# Substitutions in a nanobody against a Lactobacillus S-layer protein

The target was the S-layer protein C-terminal domain-containing protein from Lactobacillus.

Target sequence (possibly a single domain): MPRGKNTITLRNIAYPYNSKGNRISNYLGFNCIKKGTVLNYYGTKKINGKMYYDIGNGAYVNITDVEKITNK

Starting nanobody, numbered sequentially along the chain: QVQLQESGGGLVQAGGSLRLSCAASGGISSIDVMAWFRQAPGKAREFAAGIRIRSGSTDYEDSVKGRFTISRDNAKNTMYLQMNSLKPEDTAVYYCAAVTLYRDPSTGLYILTEYWGKGTQVTVSS

This is the structural model for those sequences.
Amino acid sequence: MPRGKNTITLRNIAYPYNSKGNRISNYLGFNCIKKGTVLNYYGTKKINGKMYYDIGNGAYVNITDVEKITNK
Amino acid sequence: QVQLQESGGGLVQAGGSLRLSCAASGGISSIDVMAWFRQAPGKAREFAAGIRIRSGSTDYEDSVKGRFTISRDNAKNTMYLQMNSLKPEDTAVYYCAAVTLYRDPSTGLYILTEYWGKGTQVTVSS
């Protein structure tokens, strides 16, 4: 990796959601994202009263599934 | 590093067909998923079709189901998107993507990496 990125690390298995709060059944070939996965994030969004990290490609992960945030 | 080269885009009349190709090279043995995304003018890039390399299982965005077929030629390390019954709303830049999931043995963490092609334009005229 030639440059640093803003990342989250998942504490739980996490389900990706779209910007309307509906679950995405296929995020880059995955219907869920494994515990311990490191993902880039690009911001936060409040969806239906809950806070999410924007993980790109139209997908969002609930902040309650995040263990570690790394900003570079 | 995985490199991806798309081809097969162009101009086609509504109702017509196109076949897109994505040739993969570099660290191709590590690829877990290959997929097609598309980006229409003024819109976010959206998933269209994907294939899991090991199982061969596929998935499609609802608007393309029954019209698009993703496949892979193992001998050529090439993924295809057969697009039939094309509609003007299918007009977009189509991107090939490859995804790797690596487990770092020292930390136990999974690293998800995305590789993207430069895109190929598909234009469907009425």

All structures and binding changes below came from a computational model that evaluated predicted interfaces, and none were measured.

## Variant 1: Val99Leu

Introducing Val99Leu into the binder's CDR3 was predicted to weaken binding. Valine had rested against the target's Leu28 and Phe30, whereas the leucine variant could not be placed reliably on the target. Both side chains are hydrophobic, so the longer leucine may simply have fitted the space less well.

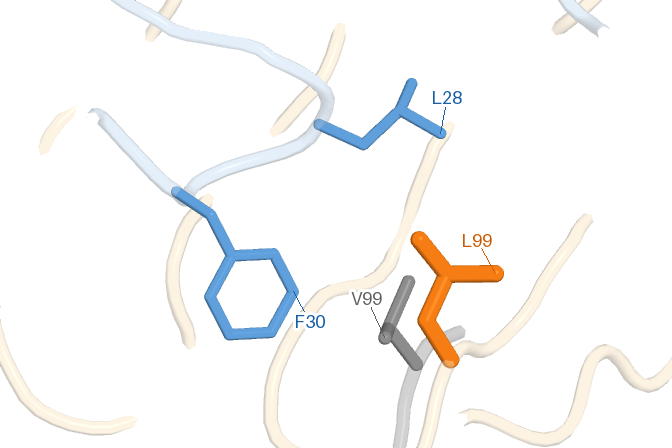
Binder substitution Val99Leu near target Leu28 and Phe30, with the old side chain gray, the new one orange and target residues blue. In every panel, a dashed line is a polar contact in that particular model; only those that persist from model to model count as bonds in the text.

## Variant 2: Arg52Asp

With Arg52Asp in CDR2, binding was expected to decrease relative to the running best, still the starting design. Arginine had hydrogen-bonded to the backbone of target Gly29, and no dependable complex emerged with aspartate. A short acidic side chain offers neither arginine's reach nor its hydrogen-bond donors, and it reverses the local charge.

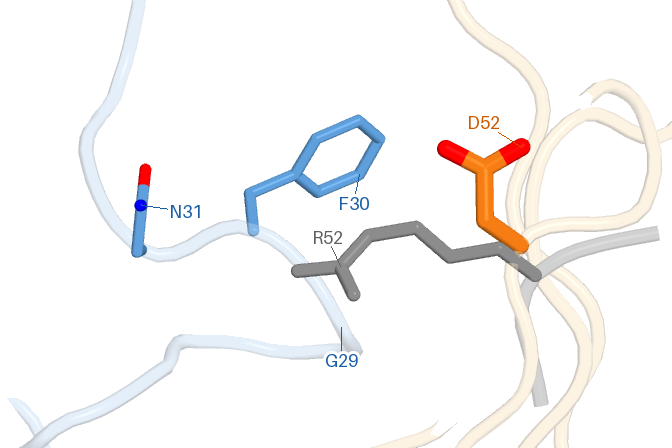
Binder substitution Arg52Asp beside target Gly29, Phe30 and Asn31.

## Variant 3: Glu114Phe

Glu114Phe, in CDR3, appeared unfavorable to predicted binding. Glutamate had lain against target Leu28 and formed a hydrogen bond with target Asn57. The variant's position on the target was uncertain, but a phenyl ring cannot supply that bond, which suggested a need for a polar tip here.

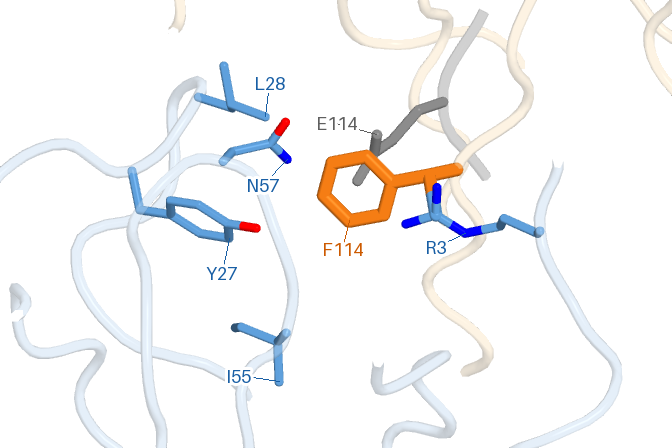
Binder substitution Glu114Phe near target Tyr27, Leu28 and Asn57.

## Variant 4: Asp59Leu, Leu109Ile and Tyr110His

Swapping in Asp59Leu, Leu109Ile and Tyr110His gave a weaker predicted binder. In CDR2, Asp59 had hydrogen-bonded to target Asn26. In CDR3, Leu109 had covered target Gly36 and Val38, while Tyr110 paired with their backbone and leaned on target Lys34 and Thr37. The model found no convincing arrangement for the variant, and the loss could not be assigned to any one substitution.

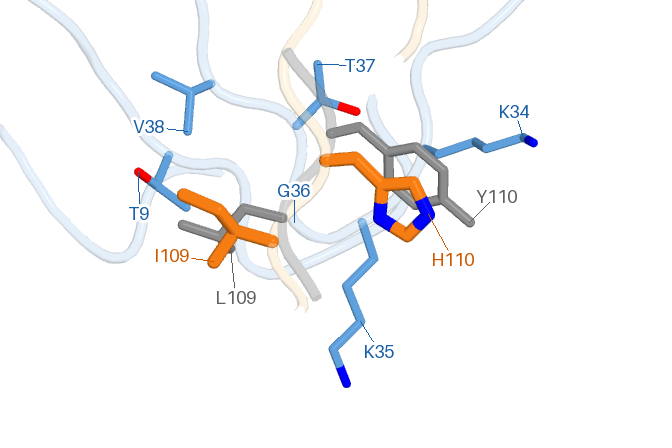
Binder substitutions Tyr110His and Leu109Ile near target Lys34, Gly36, Thr37 and Val38.

## Variant 5: Tyr110Asn

When Tyr110Asn was introduced alone, predicted binding stayed about the same, so it was not kept. Asparagine gave up the ring's contacts with target Lys34 and Thr37 but preserved the backbone hydrogen bonds to target Gly36 and Val38.

Nearby, binder Leu109 reached target Thr9 and binder Leu112 gained a backbone bond to target Val38. Binder Leu101 and Leu112 lost touch with target Lys34 and Leu39, respectively. Position 110 seemed to work mainly through its backbone, which paired with the edge of a target strand.

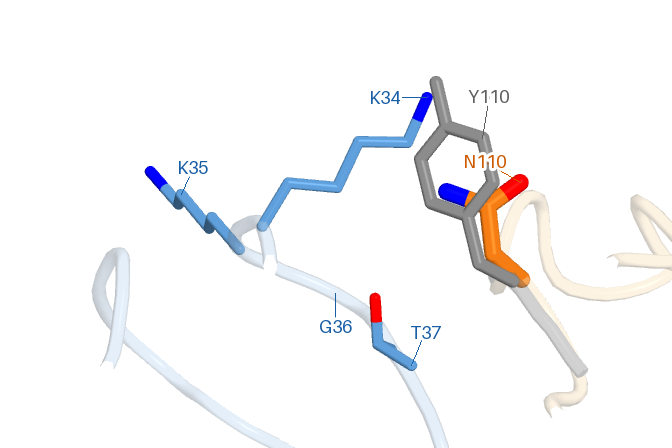
Binder substitution Tyr110Asn alongside target Lys34, Lys35, Gly36 and Thr37.

## Variant 6: Arg52Lys, Leu101Thr and Leu112Ala

With Arg52Lys, Leu101Thr and Leu112Ala together, binding was expected to fall below that of the running best. Arg52 had bonded to target Gly29, while in CDR3 Leu101 had met target Lys34 and Leu112 had sat against target Phe30 and Leu39. The variant had no well-defined binding mode. Shrinking both leucines removed hydrophobic surface, a plausible cost, though the lysine could also have contributed.

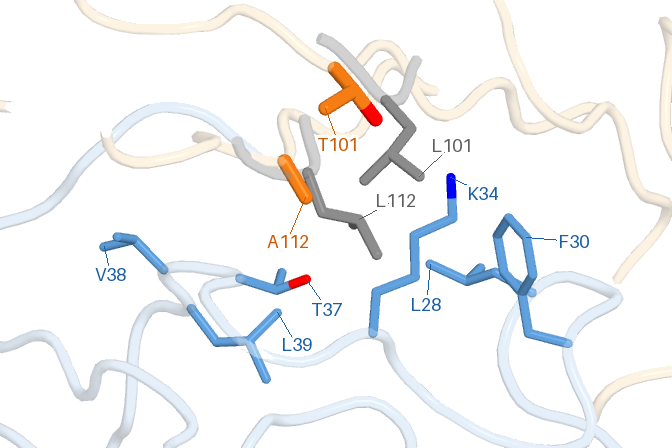
Binder substitutions Leu112Ala and Leu101Thr near target Phe30, Lys34 and Leu39.

## Variant 7: Leu109Lys

Placed in the running best, Leu109Lys looked detrimental to modelled binding. Leucine had provided a nonpolar cover for target Gly36 and Val38, and the lysine variant could not be positioned with confidence. A flexible, charged side chain probably suited this small hydrophobic patch poorly.

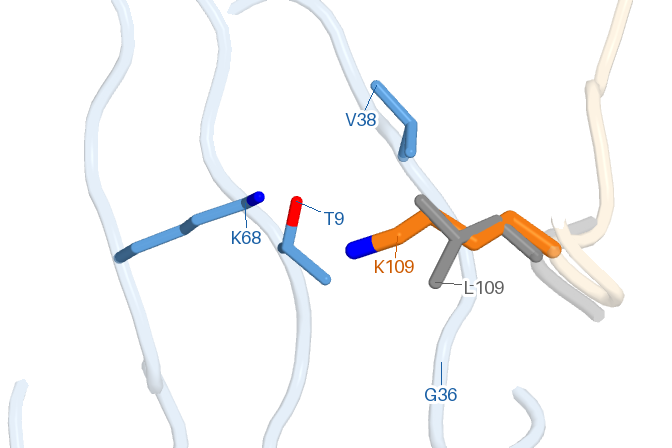
Binder substitution Leu109Lys near target Thr9, Gly36, Val38 and Lys68.

## Variant 8: Val99Leu, Leu101Phe and Tyr110Asp

The binder ended up weaker in the prediction with Val99Leu, Leu101Phe and Tyr110Asp. These CDR3 positions had spanned the target from Leu28 and Phe30 to Lys34 and the strand beyond it, and no trustworthy complex was obtained after the change. Val99Leu had already been unfavorable alone, so the result said little about the other substitutions.

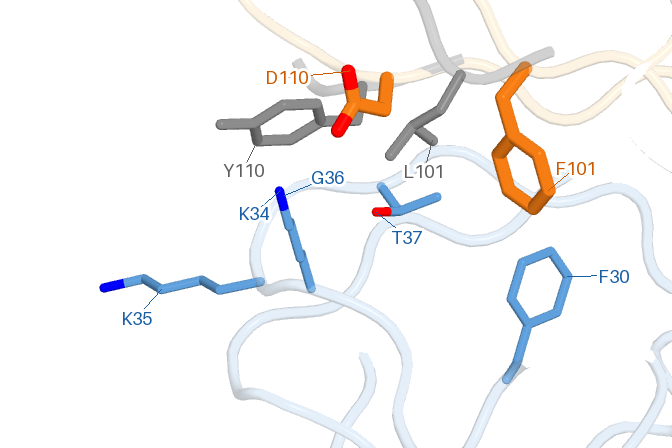
Binder substitutions Tyr110Asp and Leu101Phe near target Phe30, Lys34, Gly36 and Thr37.

## Variant 9: Leu109Trp

Introducing Leu109Trp was predicted to reduce binding. Leucine's contacts with target Gly36 and Val38 gave way to an unresolved interface. Since both lysine and tryptophan had fared poorly, the site seemed to prefer a side chain that was compact as well as nonpolar.

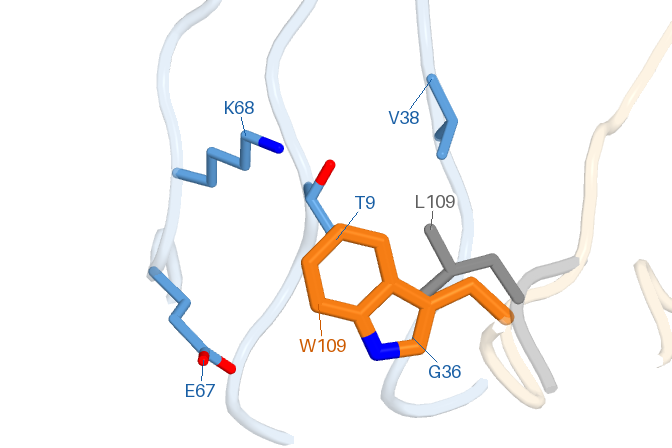
Binder substitution Leu109Trp near target Thr9, Gly36 and Val38.

## Variant 10: Leu109Asp, Tyr110Leu and Glu114Asp

For Leu109Asp, Tyr110Leu and Glu114Asp combined, binding was expected to drop relative to the running best. The model did not settle on a placement for this variant. Asp109 put a charge where leucine had covered target Val38, Leu110 replaced the ring beside target Thr37, and Asp114 shortened the side chain that had reached target Asn57. Their separate effects remained unknown.

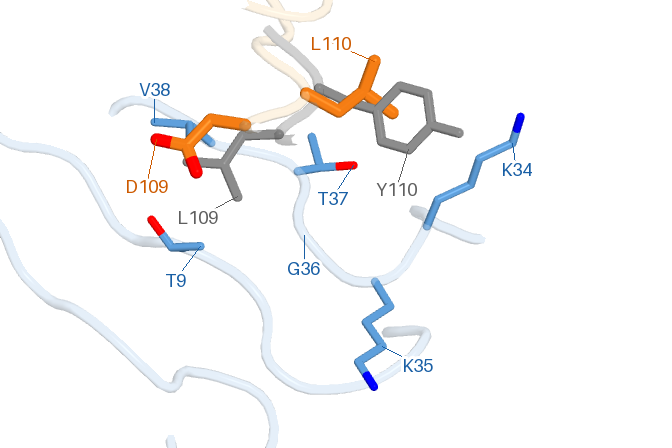
Binder substitutions Tyr110Leu and Leu109Asp near target Gly36, Thr37 and Val38.

## Variant 11: Leu101Met

Leu101Met seemed inconsequential for predicted binding and was not carried forward. Leucine had touched target Lys34, whereas methionine lay against target Phe30 and Thr37. The flexible, similarly hydrophobic side chain apparently traded one patch for another of comparable value.

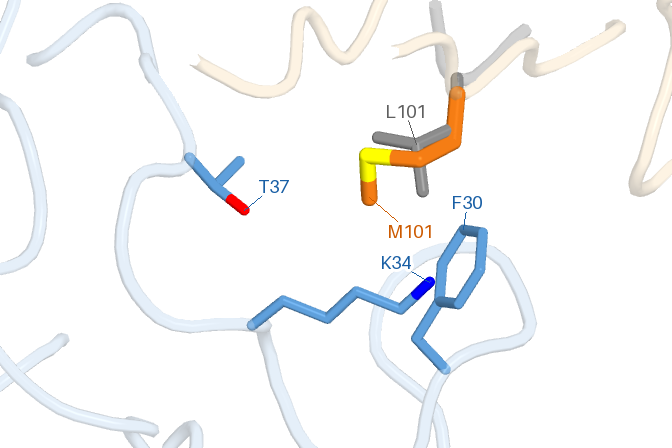
Binder substitution Leu101Met among target Phe30, Lys34 and Thr37.

## Variant 12: Asp59Phe

Swapping in Asp59Phe produced a stronger predicted binder, which became the running best. Aspartate had contacted and hydrogen-bonded to target Asn26, while phenylalanine only grazed target Gly29. These contacts did not explain the gain. An uncharged ring may have been easier to accommodate beside the target loop, and the result showed that the hydrogen bond was dispensable in the model.

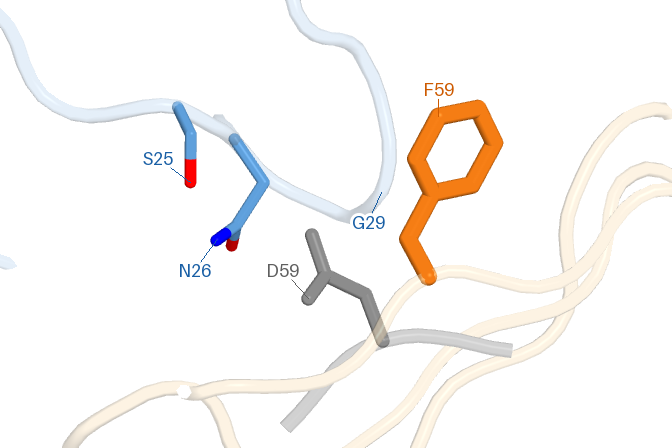
Binder substitution Asp59Phe beside target Ser25, Asn26 and Gly29.

## Variant 13: Glu114Asn

When Glu114Asn was introduced into the Phe59 design, predicted binding weakened sharply. In that design, glutamate had hydrogen-bonded to target Tyr27 and Asn57 and rested on target Leu28. The asparagine variant lacked a credible bound structure. Asparagine is polar but one carbon shorter and uncharged, so lost reach or lost charge could have been responsible.

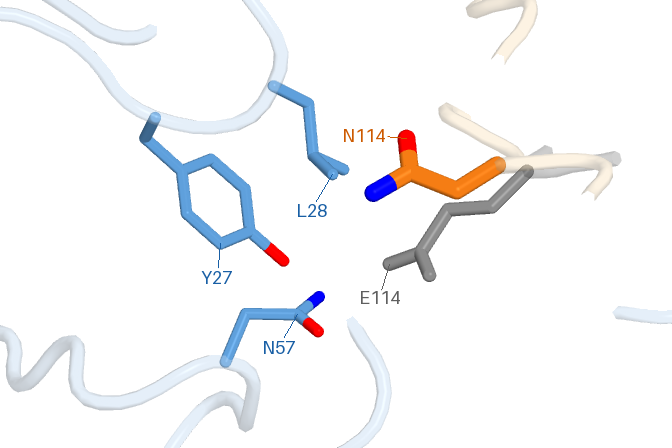
Binder substitution Glu114Asn, laid onto the earlier design's pose, near target Tyr27, Leu28 and Asn57.

## Variant 14: Arg52Asp with Phe59 present

Binding with Arg52Asp was expected to decrease relative to the new running best, and the complex was again poorly defined. This time arginine had held no consistent target contact beforehand, so a broken hydrogen bond could not account for the result. Across both tests, a negative charge near the target's Gly29 loop, or an effect on CDR2 shape, was the more plausible explanation.

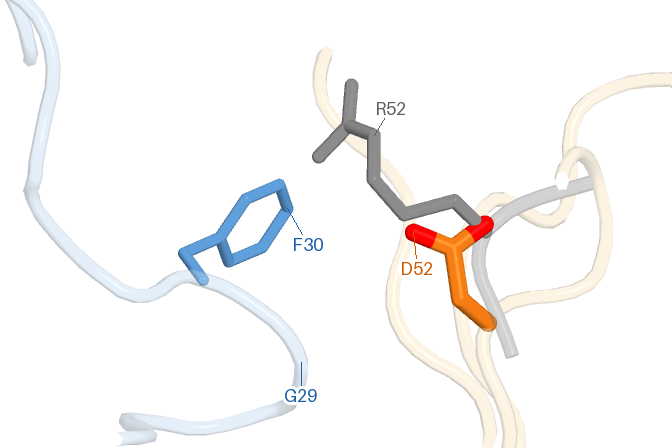
Binder substitution Arg52Asp near target Gly29 and Phe30.

## Variant 15: Leu112Trp

Leu112Trp appeared strongly favorable to predicted binding and joined Phe59 in the running best. Leucine had been contacting only target Leu39. Tryptophan kept that contact and extended to target Tyr27, Leu28, Phe30, Ile33 and Thr37, while its backbone hydrogen-bonded to target Val38.

The broad indole ring seemed to fill a largely hydrophobic hollow between the target's loop and strand that leucine had left partly empty. The same substitution had been unfavorable at binder position 109, so the value of bulk depended on where it was placed.

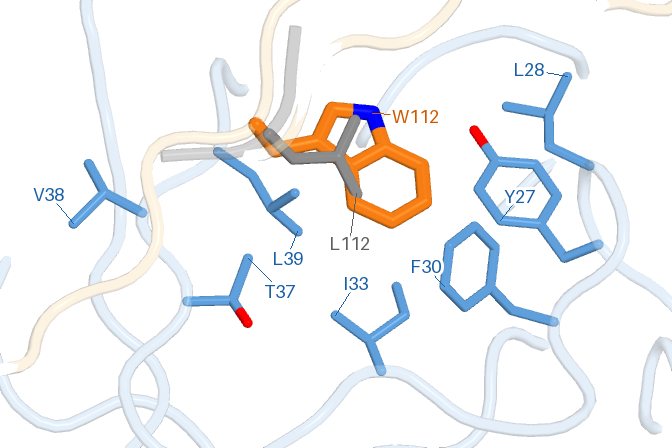
Binder substitution Leu112Trp among target Tyr27, Leu28, Phe30, Ile33, Thr37, Val38 and Leu39.

## Variant 16: Arg52Asp, Trp112Leu and Thr113Pro

With Arg52Asp, Trp112Leu and Thr113Pro swapped in, the binder came out much weaker in the prediction. No reliable interface remained. In the running best, Arg52 had bonded to target Gly29 and touched target Phe30, Trp112 had occupied the hollow, and Thr113 in CDR3 had brushed target Met1. The aspartate and the return to leucine both ran against earlier single-substitution results, leaving the effect of proline undetermined.

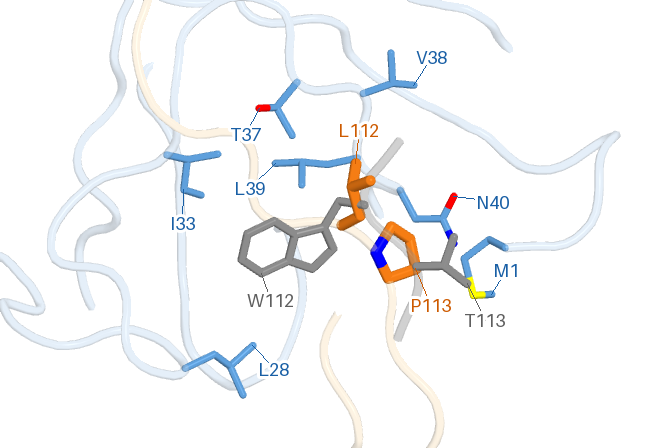
Binder substitutions Trp112Leu and Thr113Pro, laid onto the earlier design's pose, near target Met1, Ile33, Thr37 and Leu39.

## Variant 17: Ala35Ile, Tyr110Thr and Glu114Gln

Introducing Ala35Ile, Tyr110Thr and Glu114Gln was predicted to improve binding, and all were carried forward. In CDR1, isoleucine made full contact with target Leu28, which alanine had only skimmed. Thr110 shed the contacts with target Lys34 and Thr37 but retained the backbone bonds to target Gly36 and Val38. Gln114 lost the hydrogen bond to target Asn57 and lay loosely against it and target Tyr27 and Leu28.

Elsewhere, binder Leu101 gained target Phe30, and binder Trp112 lost target Leu28. Better hydrophobic packing from Ile35 was a reasonable inference, but no variant isolated it. Glutamine's presence in an improved design hinted that length mattered more at position 114 than charge or the hydrogen bond.

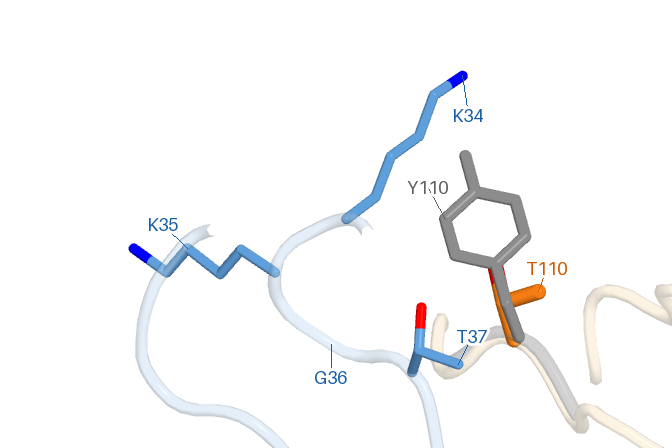
Binder substitution Tyr110Thr alongside target Lys34, Lys35, Gly36 and Thr37.

## Variant 18: Asp32Phe, Tyr102Arg and Thr110Ser

With Asp32Phe, Tyr102Arg and Thr110Ser, binding was expected to fall far below that of the running best. In CDR1, Phe32 pressed against target Phe30, which aspartate had barely reached. Position 102 in CDR3 had no lasting target contact before or after. Ser110 kept the backbone bond to target Val38 but lost the one to target Gly36.

The binder also shifted on the target. Its Val33 and Leu101 left target Phe30, and its Phe37 left target Leu28, although its Trp112 regained that residue. The new aromatic contact may have displaced existing ones, but the substitutions were not tested separately.

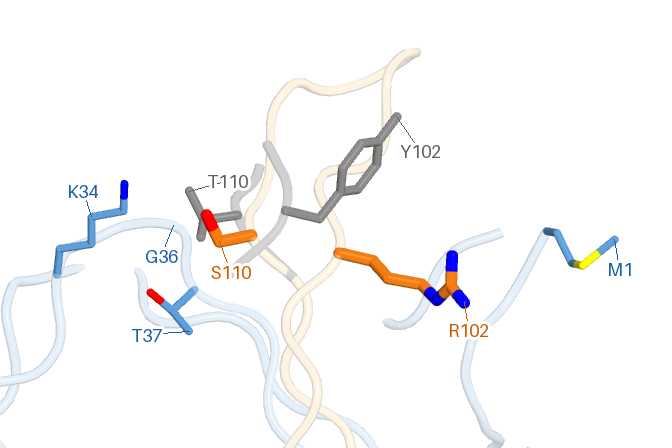
Binder substitutions Thr110Ser and Tyr102Arg with target Met1, Lys34, Gly36 and Thr37.

## The resulting design and the target's preferences

The best design overall was variant 17, carrying Ala35Ile, Asp59Phe, Tyr110Thr, Leu112Trp and Glu114Gln. Its predicted binding was far better than that of the starting nanobody, and its modelled interface was moderately confident.

Final sequence: QVQLQESGGGLVQAGGSLRLSCAASGGISSIDVMIWFRQAPGKAREFAAGIRIRSGSTFYEDSVKGRFTISRDNAKNTMYLQMNSLKPEDTAVYYCAAVTLYRDPSTGLTIWTQYWGKGTQVTVSS

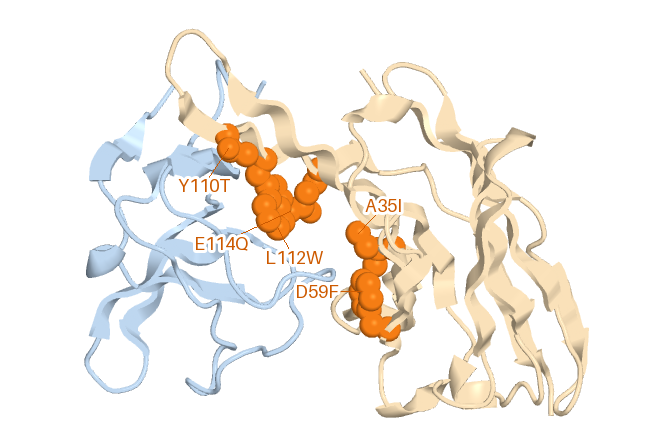
The whole final complex, with the target pale blue, the binder pale orange and side chains that differ from the start shown as orange spheres.

The predictions favored hydrophobic coverage of the target loop from Asn26 to Phe30. Binder Ile35 and framework Phe37 met target Leu28, with Phe37 also touching target Asn57, and binder Val33 and Leu101 met target Phe30. In the final model, binder Phe59 lay against target Asn26, Leu28 and Gly29, and binder Arg52 bonded to the backbone of target Gly29.

They also favored pairing CDR3 with the target strand from Gly36 to Leu39. Binder positions 110 and 112 supplied the backbone bonds, flanked by nonpolar Leu109 and Ile111 on target Val38. Position 110 did not need an aromatic ring. The clearest gain from a single substitution came from a large aromatic at 112, among target Tyr27, Phe30, Ile33, Thr37 and Leu39.

Elsewhere on the binder, the predictions preferred compact valine at 99, a medium hydrophobic residue at 101 and 109, and a long polar one at 114. They argued against aspartate at 52, leucine at 99, lysine or tryptophan at 109, and phenylalanine or asparagine at 114.